# Nanobody substitutions against a Paenibacillus FtsK gamma domain-containing protein

The target was an FtsK gamma domain-containing protein from Paenibacillus.

Target sequence: MNEITQEYIDDSIKKANGIYDEIVGKAKSNGVIYVEWVMRTFSVNWYGASYVIERMEDEGLCGSWQKEGYRKMF

Starting nanobody sequence: QVQLQESGGGLVQPGGSLRLSCAASGFLVSFNWMSWVRQAPGEGREWVSSITVFSGSAYYADSVKGRFTIARDNVKNTLYLLMDSLKSDDTAVYYCARWDGLTGTTSWGQGTQVTVSS

Backbone model:
């Protein structure tokens, strides 16, 4: 049984943050970013992908979440 | 096991305010993408608001921007929708929705009726 714990989330974040600059660079080349693309491209889970995308928005590197499910890279 | 129970709806005059609550069990609201979605009679479901997992950033449909506020209380494990300046167009059943990042599925509450009329 899979259960969402704080430890699971923290580990997810550590993995994705560890390659943050690589994710940003490839996302800029891609022009758009969305959670599923990050998960697939970098083999991170939903929490890691979601965290780094939220971080990018906070840092001004991408736009707001759109109902269509993607964000524009800046 | 996963349950979402909305409450706080009711009959209110135009210009009035309501606070909707969504009590969650079987998961933590703070670990999930949480949303409010509404459905007016004879209409499809309309996304109202969402709150992000980590930053707590809030997003709103244009129709409610500036009037509604989404919030969560991690101690009570409860999601809120604070509705101000209510209009007749806001009349709907309001649903709390949880997107589970582990399974990719959505869970819904039973809804709470909001009626703006006078």
């Amino acid at each position: 049984m899979n259960e969402i714990t704080q430890e699971y989330i923290d580990d997810s974040i550590k993995k994705a943050n560890g390659i943050y600059d690589e994710i940003v660079g490839k996302a800029k080349s891609n022009g758009v970013i969305y959670v599923e693309w990050v998960m697939r491209t970098f083999s991170v889970n939903w929490y890691g992908a979601s965290y780094v995308i939220e971080r990018m928005e906070d840092e001004g590197l991408c736009g707001s979440w759109q109902k269509e499910g993607y964000r524009k890279m800046f | 096991q996963v349950q979402l129970q909305e409450s706080g709806g009711g009959l209110v005059q135009p210009g009035g305010s309501l606070r909707l609550s969504c009590a969650a069990s079987g998961f933590l609201v703070s670990f999930n993408w949480m949303s409010w979605v509404r459905q007016a009679p004879g209409e499809g479901r309309e996304w109202v608001s969402s709150i992000t997992v980590f930053s707590g950033s809030a997003y709103y449909a244009d129709s409610v921007k500036g009037r509604f506020t989404i919030a969560r209380d991690n101690v009570k494990n409860t999601l809120y929708l604070l509705m101000d300046s209510l209009k007749s167009d806001d009349t709907a059943v309001y649903y709390c929705a949880r997107w589970d990042g582990l399974t990719g599925t959505t869970s819904w509450g039973q809804g709470t009726q909001v009626t703006v009329s006078s």

All structures and binding effects described here were predicted by computation, and none was measured at the bench.

## Step 1: Trp99Phe

Replacing Trp99 in the binder's CDR3 with phenylalanine raised computed binding. Both rings rested against target Trp46, so the contacts did not explain the gain, though the smaller ring may have fitted more easily. This variant became the template, the best design so far and the base for further substitution.

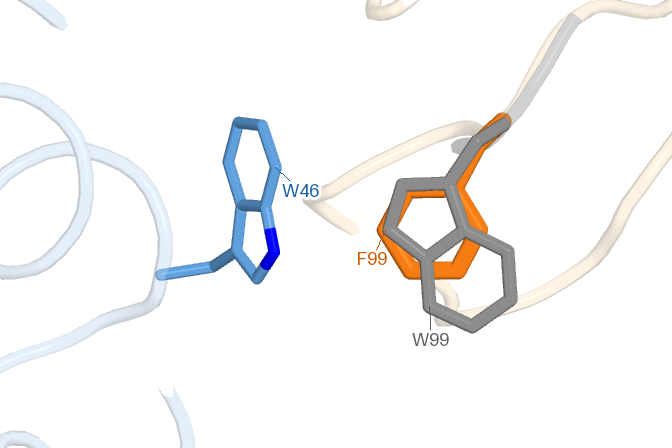
Trp99Phe beside target Trp46, with the old side chain in gray, the new one in orange and the target in blue. Dashes in these pictures mark polar contacts in a single prediction; the description keeps to bonds found in a majority of the models.

## Step 2: Asn32His

With Asn32His in CDR1, computed binding went up. Asparagine had only grazed target Tyr47, and histidine lightly brushed both Tyr47 and Ile4. The neighboring binder residue, Phe31, gained contact with target Thr5, suggesting that the benefit lay partly in how the loop sat. His32 was carried forward.

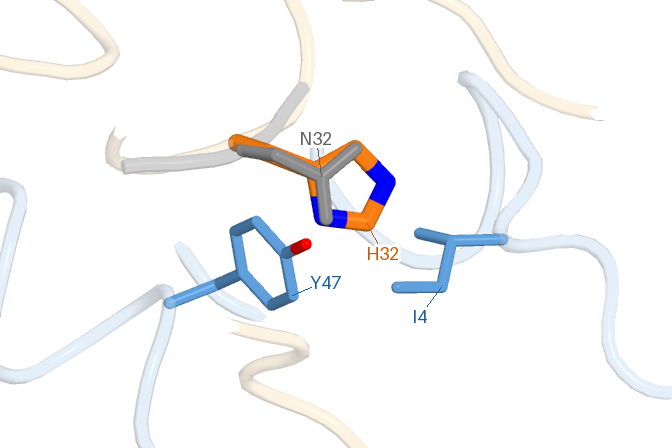
Asn32His with target Ile4 and Tyr47.

## Step 3: Gly101His

Computed binding fell sharply when CDR3 Gly101 became histidine. Glycine had scarcely reached target Trp46 and Tyr47, whereas histidine pressed against both and hydrogen-bonded to Tyr47. However, binder Phe99 lost its contact with Trp46, so the added bulk probably displaced something more valuable than it supplied. The template kept Gly101.

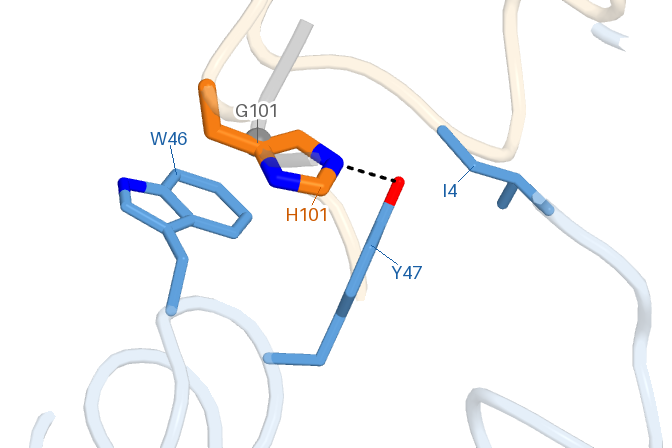
Gly101His with target Ile4, Trp46 and Tyr47.

## Step 4: Phe99Asp

Phe99Asp in CDR3 sent computed binding far down. Phenylalanine had lain against target Trp46, while the aspartate variant could not be placed reliably on the target. A short, charged side chain was presumably a poor partner for the broad, largely nonpolar indole, and Phe99 stayed.

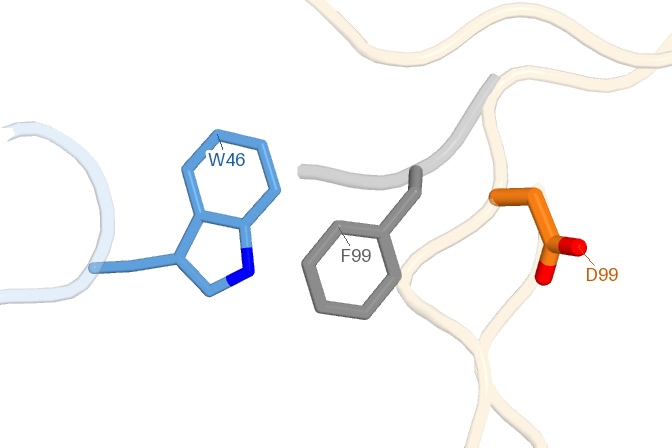
Phe99Asp near target Trp46, with the variant laid onto the template's pose.

## Step 5: Phe31Leu

Leucine in place of CDR1 Phe31 lowered computed binding. The ring had spanned target Ile4, Thr5, Gln6 and Ile9. Leucine preserved the backbone hydrogen bond to target Tyr47 but packed only against Ile9, apparently lacking the reach to cover this stretch of loop and helix. The substitution was dropped.

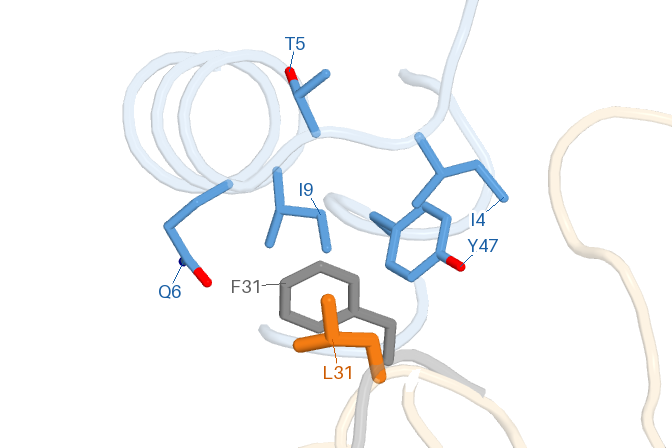
Phe31Leu with target Ile4, Thr5, Gln6, Ile9 and Tyr47.

## Step 6: His32Leu

The CDR1 substitution His32Leu brought a steep drop in computed binding. No dependable bound arrangement emerged, and histidine's faint contacts with target Ile4 and Tyr47 hardly accounted for so large an effect. A polar residue here may have helped maintain the loop's shape. His32 remained.

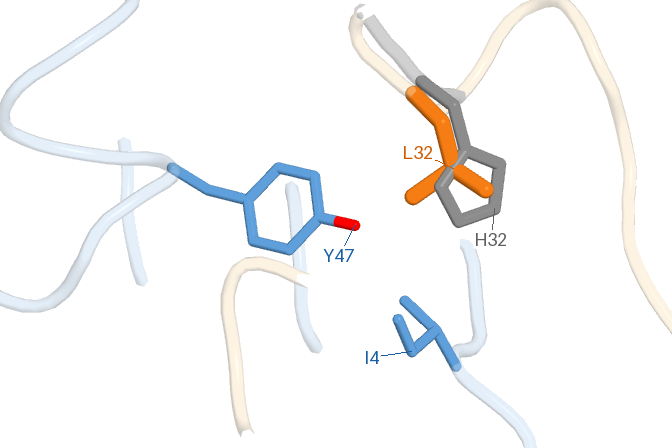
His32Leu with target Ile4 and Tyr47.

## Step 7: Ser55Tyr

Computed binding rose with Ser55Tyr in CDR2. Serine had hydrogen-bonded to target Glu54 through both backbone and side chain. Tyrosine kept the backbone bond and lay along the target helix, against Tyr51, Glu54, Arg55 and Asp58. The broader packing likely outweighed the lost side-chain bond, and Tyr55 joined the template.

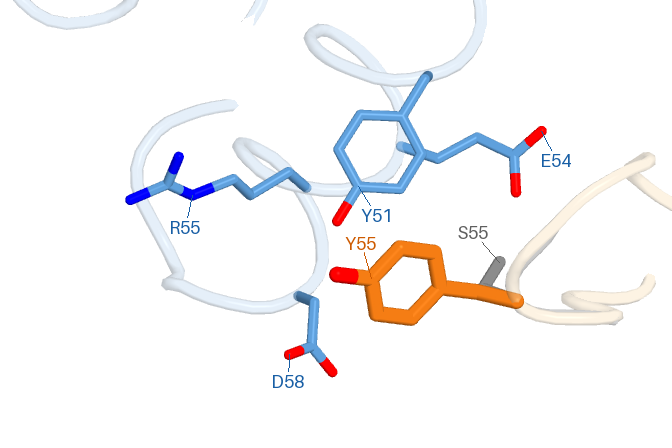
Ser55Tyr with target Tyr51, Glu54, Arg55 and Asp58.

## Step 8: Tyr55His

At the same position, Tyr55His took computed binding down. Histidine retained the contacts with target Glu54 and Asp58 and added a hydrogen bond to Asp58, but no longer packed against Tyr51 or Arg55. Covering the helix seemed to matter more than an extra polar bond. The template retained Tyr55.

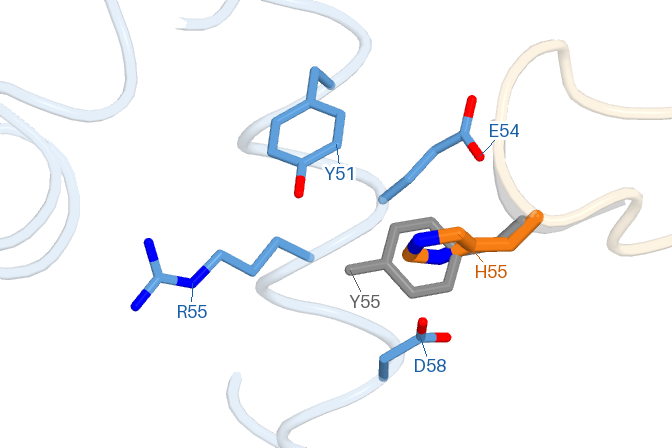
Tyr55His with target Tyr51, Glu54, Arg55 and Asp58.

## Step 9: Phe31Arg

When CDR1 Phe31 became arginine, computed binding went up. Arginine gave up contact with target Thr5 but still lay against Ile4, Gln6 and Ile9, kept the backbone bond to Tyr47, and added a hydrogen bond to the backbone of Ile4. Nearby, binder His32 and the backbone of Leu28 gained hydrogen bonds to target Glu3.

Arginine's long stem plausibly stood in for the ring while its polar tip helped secure the target's N-terminal loop. Arg31 entered the template.

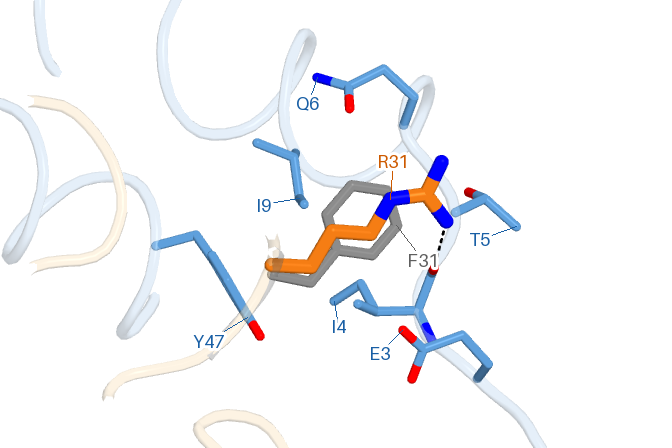
Phe31Arg with target Glu3, Ile4, Thr5, Gln6, Ile9 and Tyr47.

## Step 10: Arg31Glu

Reversing that charge with Arg31Glu drove computed binding far down. The variant had no trustworthy pose from which to read contacts. Glutamate could not donate arginine's hydrogen bond to the backbone of target Ile4, and it may also have been repelled by target Glu3. Arg31 was kept.

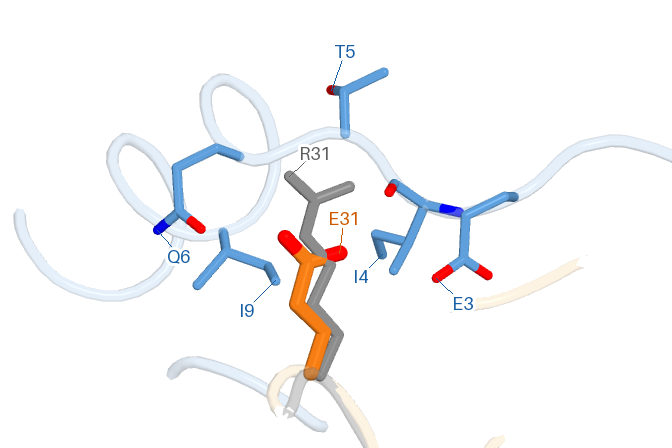
Arg31Glu laid onto the template's pose, with target Glu3, Ile4, Thr5, Gln6 and Ile9.

## Step 11: Phe27Tyr

Phe27Tyr in CDR1 left computed binding about where it was. Phenylalanine had just skimmed target Glu3, and tyrosine made fuller contact with it. That extra packing against a polar loop residue appeared to be worth little, and the template continued with Phe27.

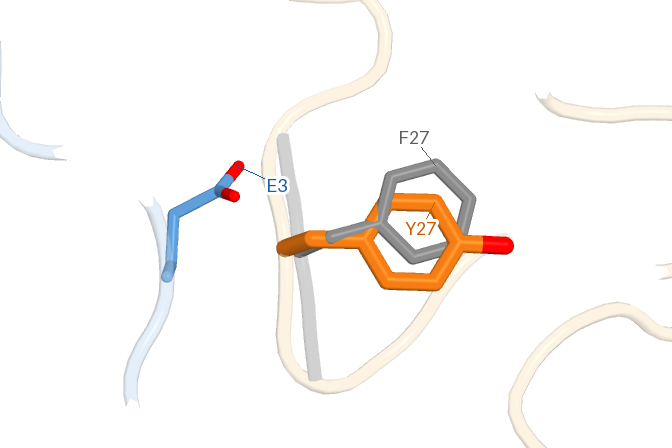
Phe27Tyr beside target Glu3.

## Step 12: Thr52Asn

Computed binding dropped a long way with Thr52Asn in CDR2. Threonine had both packed against target Glu54 and hydrogen-bonded to it, whereas asparagine merely brushed target Ser50. The binder shifted, and its Leu28 and His32 lost their bonds to target Glu3. Threonine's compact shape and hydroxyl placement probably helped position the whole interface. Thr52 stayed.

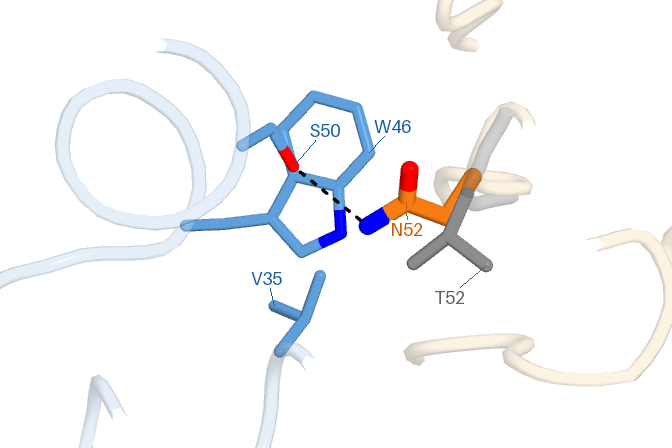
Thr52Asn with target Val35, Trp46 and Ser50, the old binder laid onto the new pose.

## Step 13: Phe54Val

Exchanging CDR2 Phe54 for valine caused a large fall in computed binding. The ring had bridged target Ile9 and Ile13 on one helical stretch and Ser50, Tyr51 and Glu54 on another. With valine, the complex could not be modelled with confidence, perhaps because the short side chain left that space unfilled. Phe54 was retained.

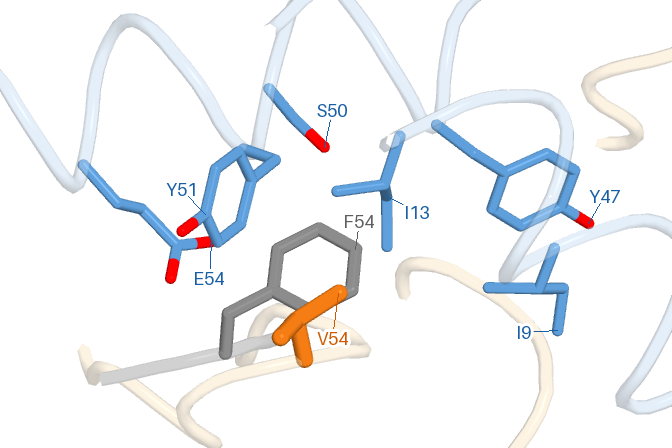
Phe54Val with target Ile9, Ile13, Tyr47, Ser50, Tyr51 and Glu54.

## Step 14: Phe99Tyr

With Phe99Tyr in CDR3, computed binding held roughly steady. Tyrosine met target Trp46 as phenylalanine had, suggesting that the shared ring did the work and the hydroxyl was simply tolerated. The template was unchanged.

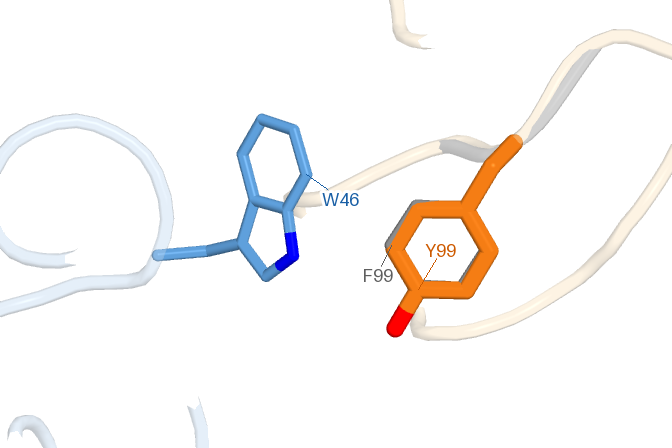
Phe99Tyr beside target Trp46.

## Step 15: Arg31His

Arg31His in CDR1 made little difference to computed binding. Histidine preserved the hydrogen bond to the backbone of target Ile4, the packing against Ile4 and Ile9, and the backbone bond to Tyr47. It traded packing against target Gln6 for hydrogen bonds to Gln6 and Glu3. Either side chain seemed able to combine packing with hydrogen-bond donation, and Arg31 stayed in place.

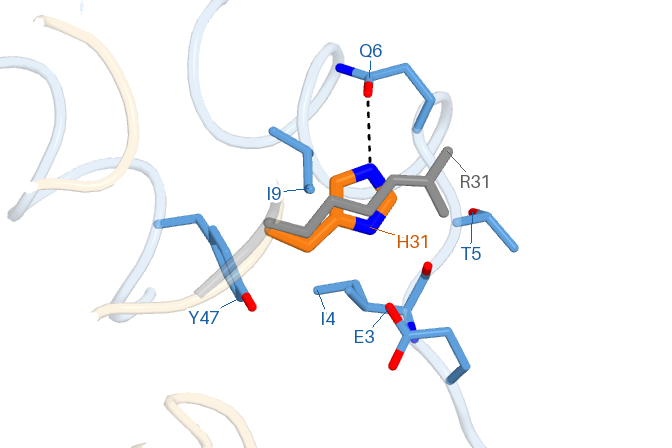
Arg31His with target Glu3, Ile4, Thr5, Gln6, Ile9 and Tyr47.

## Step 16: Trp33Met

Computed binding went down when CDR1 Trp33 became methionine. In the template, tryptophan touched both Trp46 and Trp65 of the target. Methionine reached only Trp46, and the binder's framework Trp47 lost contact with target Lys67. A slim, flexible chain was probably unable to span the same gap as the indole. The template kept Trp33.

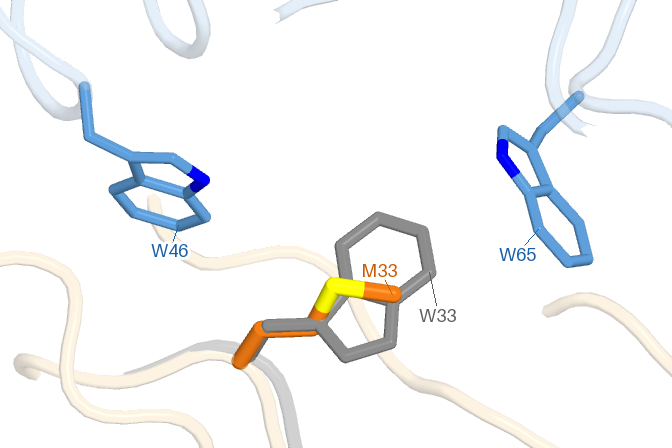
Trp33Met with target Trp46 and Trp65.

## Step 17: Thr52Lys

Lysine in place of CDR2 Thr52 pushed computed binding steeply down. Threonine had sat directly against target Glu54, and the lysine variant found no reliable binding position. Although its charge complemented glutamate, lysine was likely too long for a site suited to a short hydrogen-bond donor. It was not carried forward.

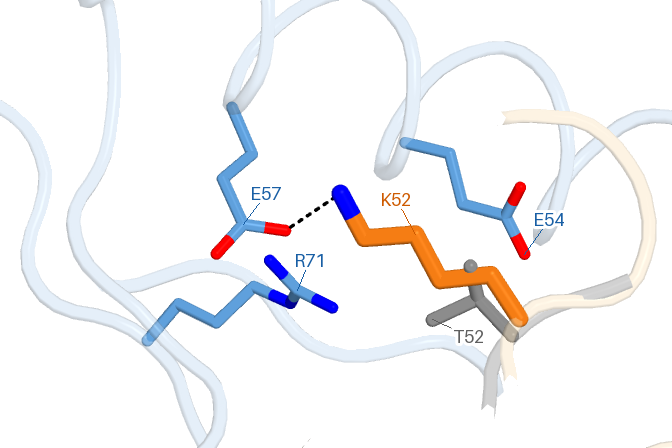
Thr52Lys with target Glu54, Glu57 and Arg71.

## Step 18: Phe99Asn

After Phe99Asn in CDR3, computed binding fell heavily. Phenylalanine's packing against target Trp46 disappeared, and asparagine made no lasting contact of its own. Binder Leu102 exchanged target Tyr8 for Tyr47, while binder Arg31 stopped packing against target Ile4. Since neutral asparagine fared poorly, as aspartate had, the missing ring was a likelier cause than charge alone. Phe99 remained.

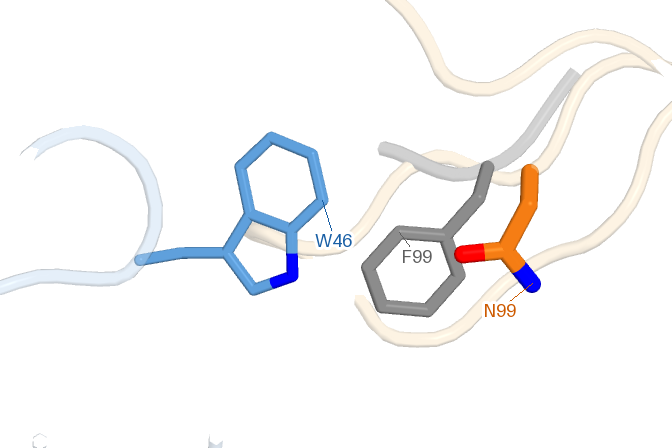
Phe99Asn beside target Trp46.

## Final design: Phe31Arg + Asn32His + Ser55Tyr + Trp99Phe

The best design was the template established in step 9. Its computed binding was far above that of the starting nanobody, and its interface was predicted with confidence.

Final sequence: QVQLQESGGGLVQPGGSLRLSCAASGFLVSRHWMSWVRQAPGEGREWVSSITVFYGSAYYADSVKGRFTIARDNVKNTLYLLMDSLKSDDTAVYYCARFDGLTGTTSWGQGTQVTVSS

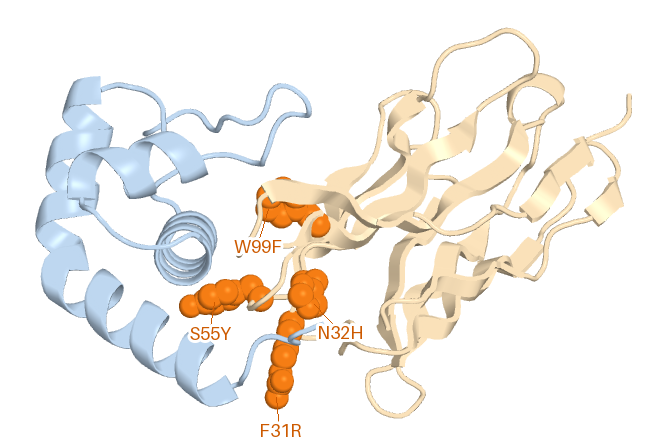
The whole final complex, with the target in pale blue, the binder in pale orange and the side chains that differ from the start as orange spheres.

## What the predictions favored

The predictions favored a CDR2 centered on target Glu54, which took hydrogen bonds from binder Thr52 and the backbone of positions 53 to 55. Position 52 suited a small hydroxyl-bearing residue, with asparagine and lysine both very costly. Positions 54 and 55 suited large aromatics: phenylalanine bridging the helical stretches, and tyrosine covering the surface from target Tyr51 to Asp58.

Around target Trp46 and Trp65, the preference was also for rings, with tryptophan at binder position 33 and phenylalanine or tyrosine at 99. Binder Trp47 and Tyr59 contacted the target's Trp65 loop, and binder Leu102 met target Ile4 and Tyr8, but these positions were never varied.

At the target's N-terminal end, computed binding was highest with arginine or histidine at binder position 31, each able to pack while donating a hydrogen bond. Histidine was preferred at 32, where it bonded to target Glu3 in the final model.

The predictions argued against an acid at binder position 31, leucine at 31 or 32, smaller replacements for the aromatics at 33, 54 and 55, short polar residues at 99, and the bulk of histidine at 101. A new hydrogen bond did not raise computed binding when it came at the expense of aromatic packing at position 55 or 99.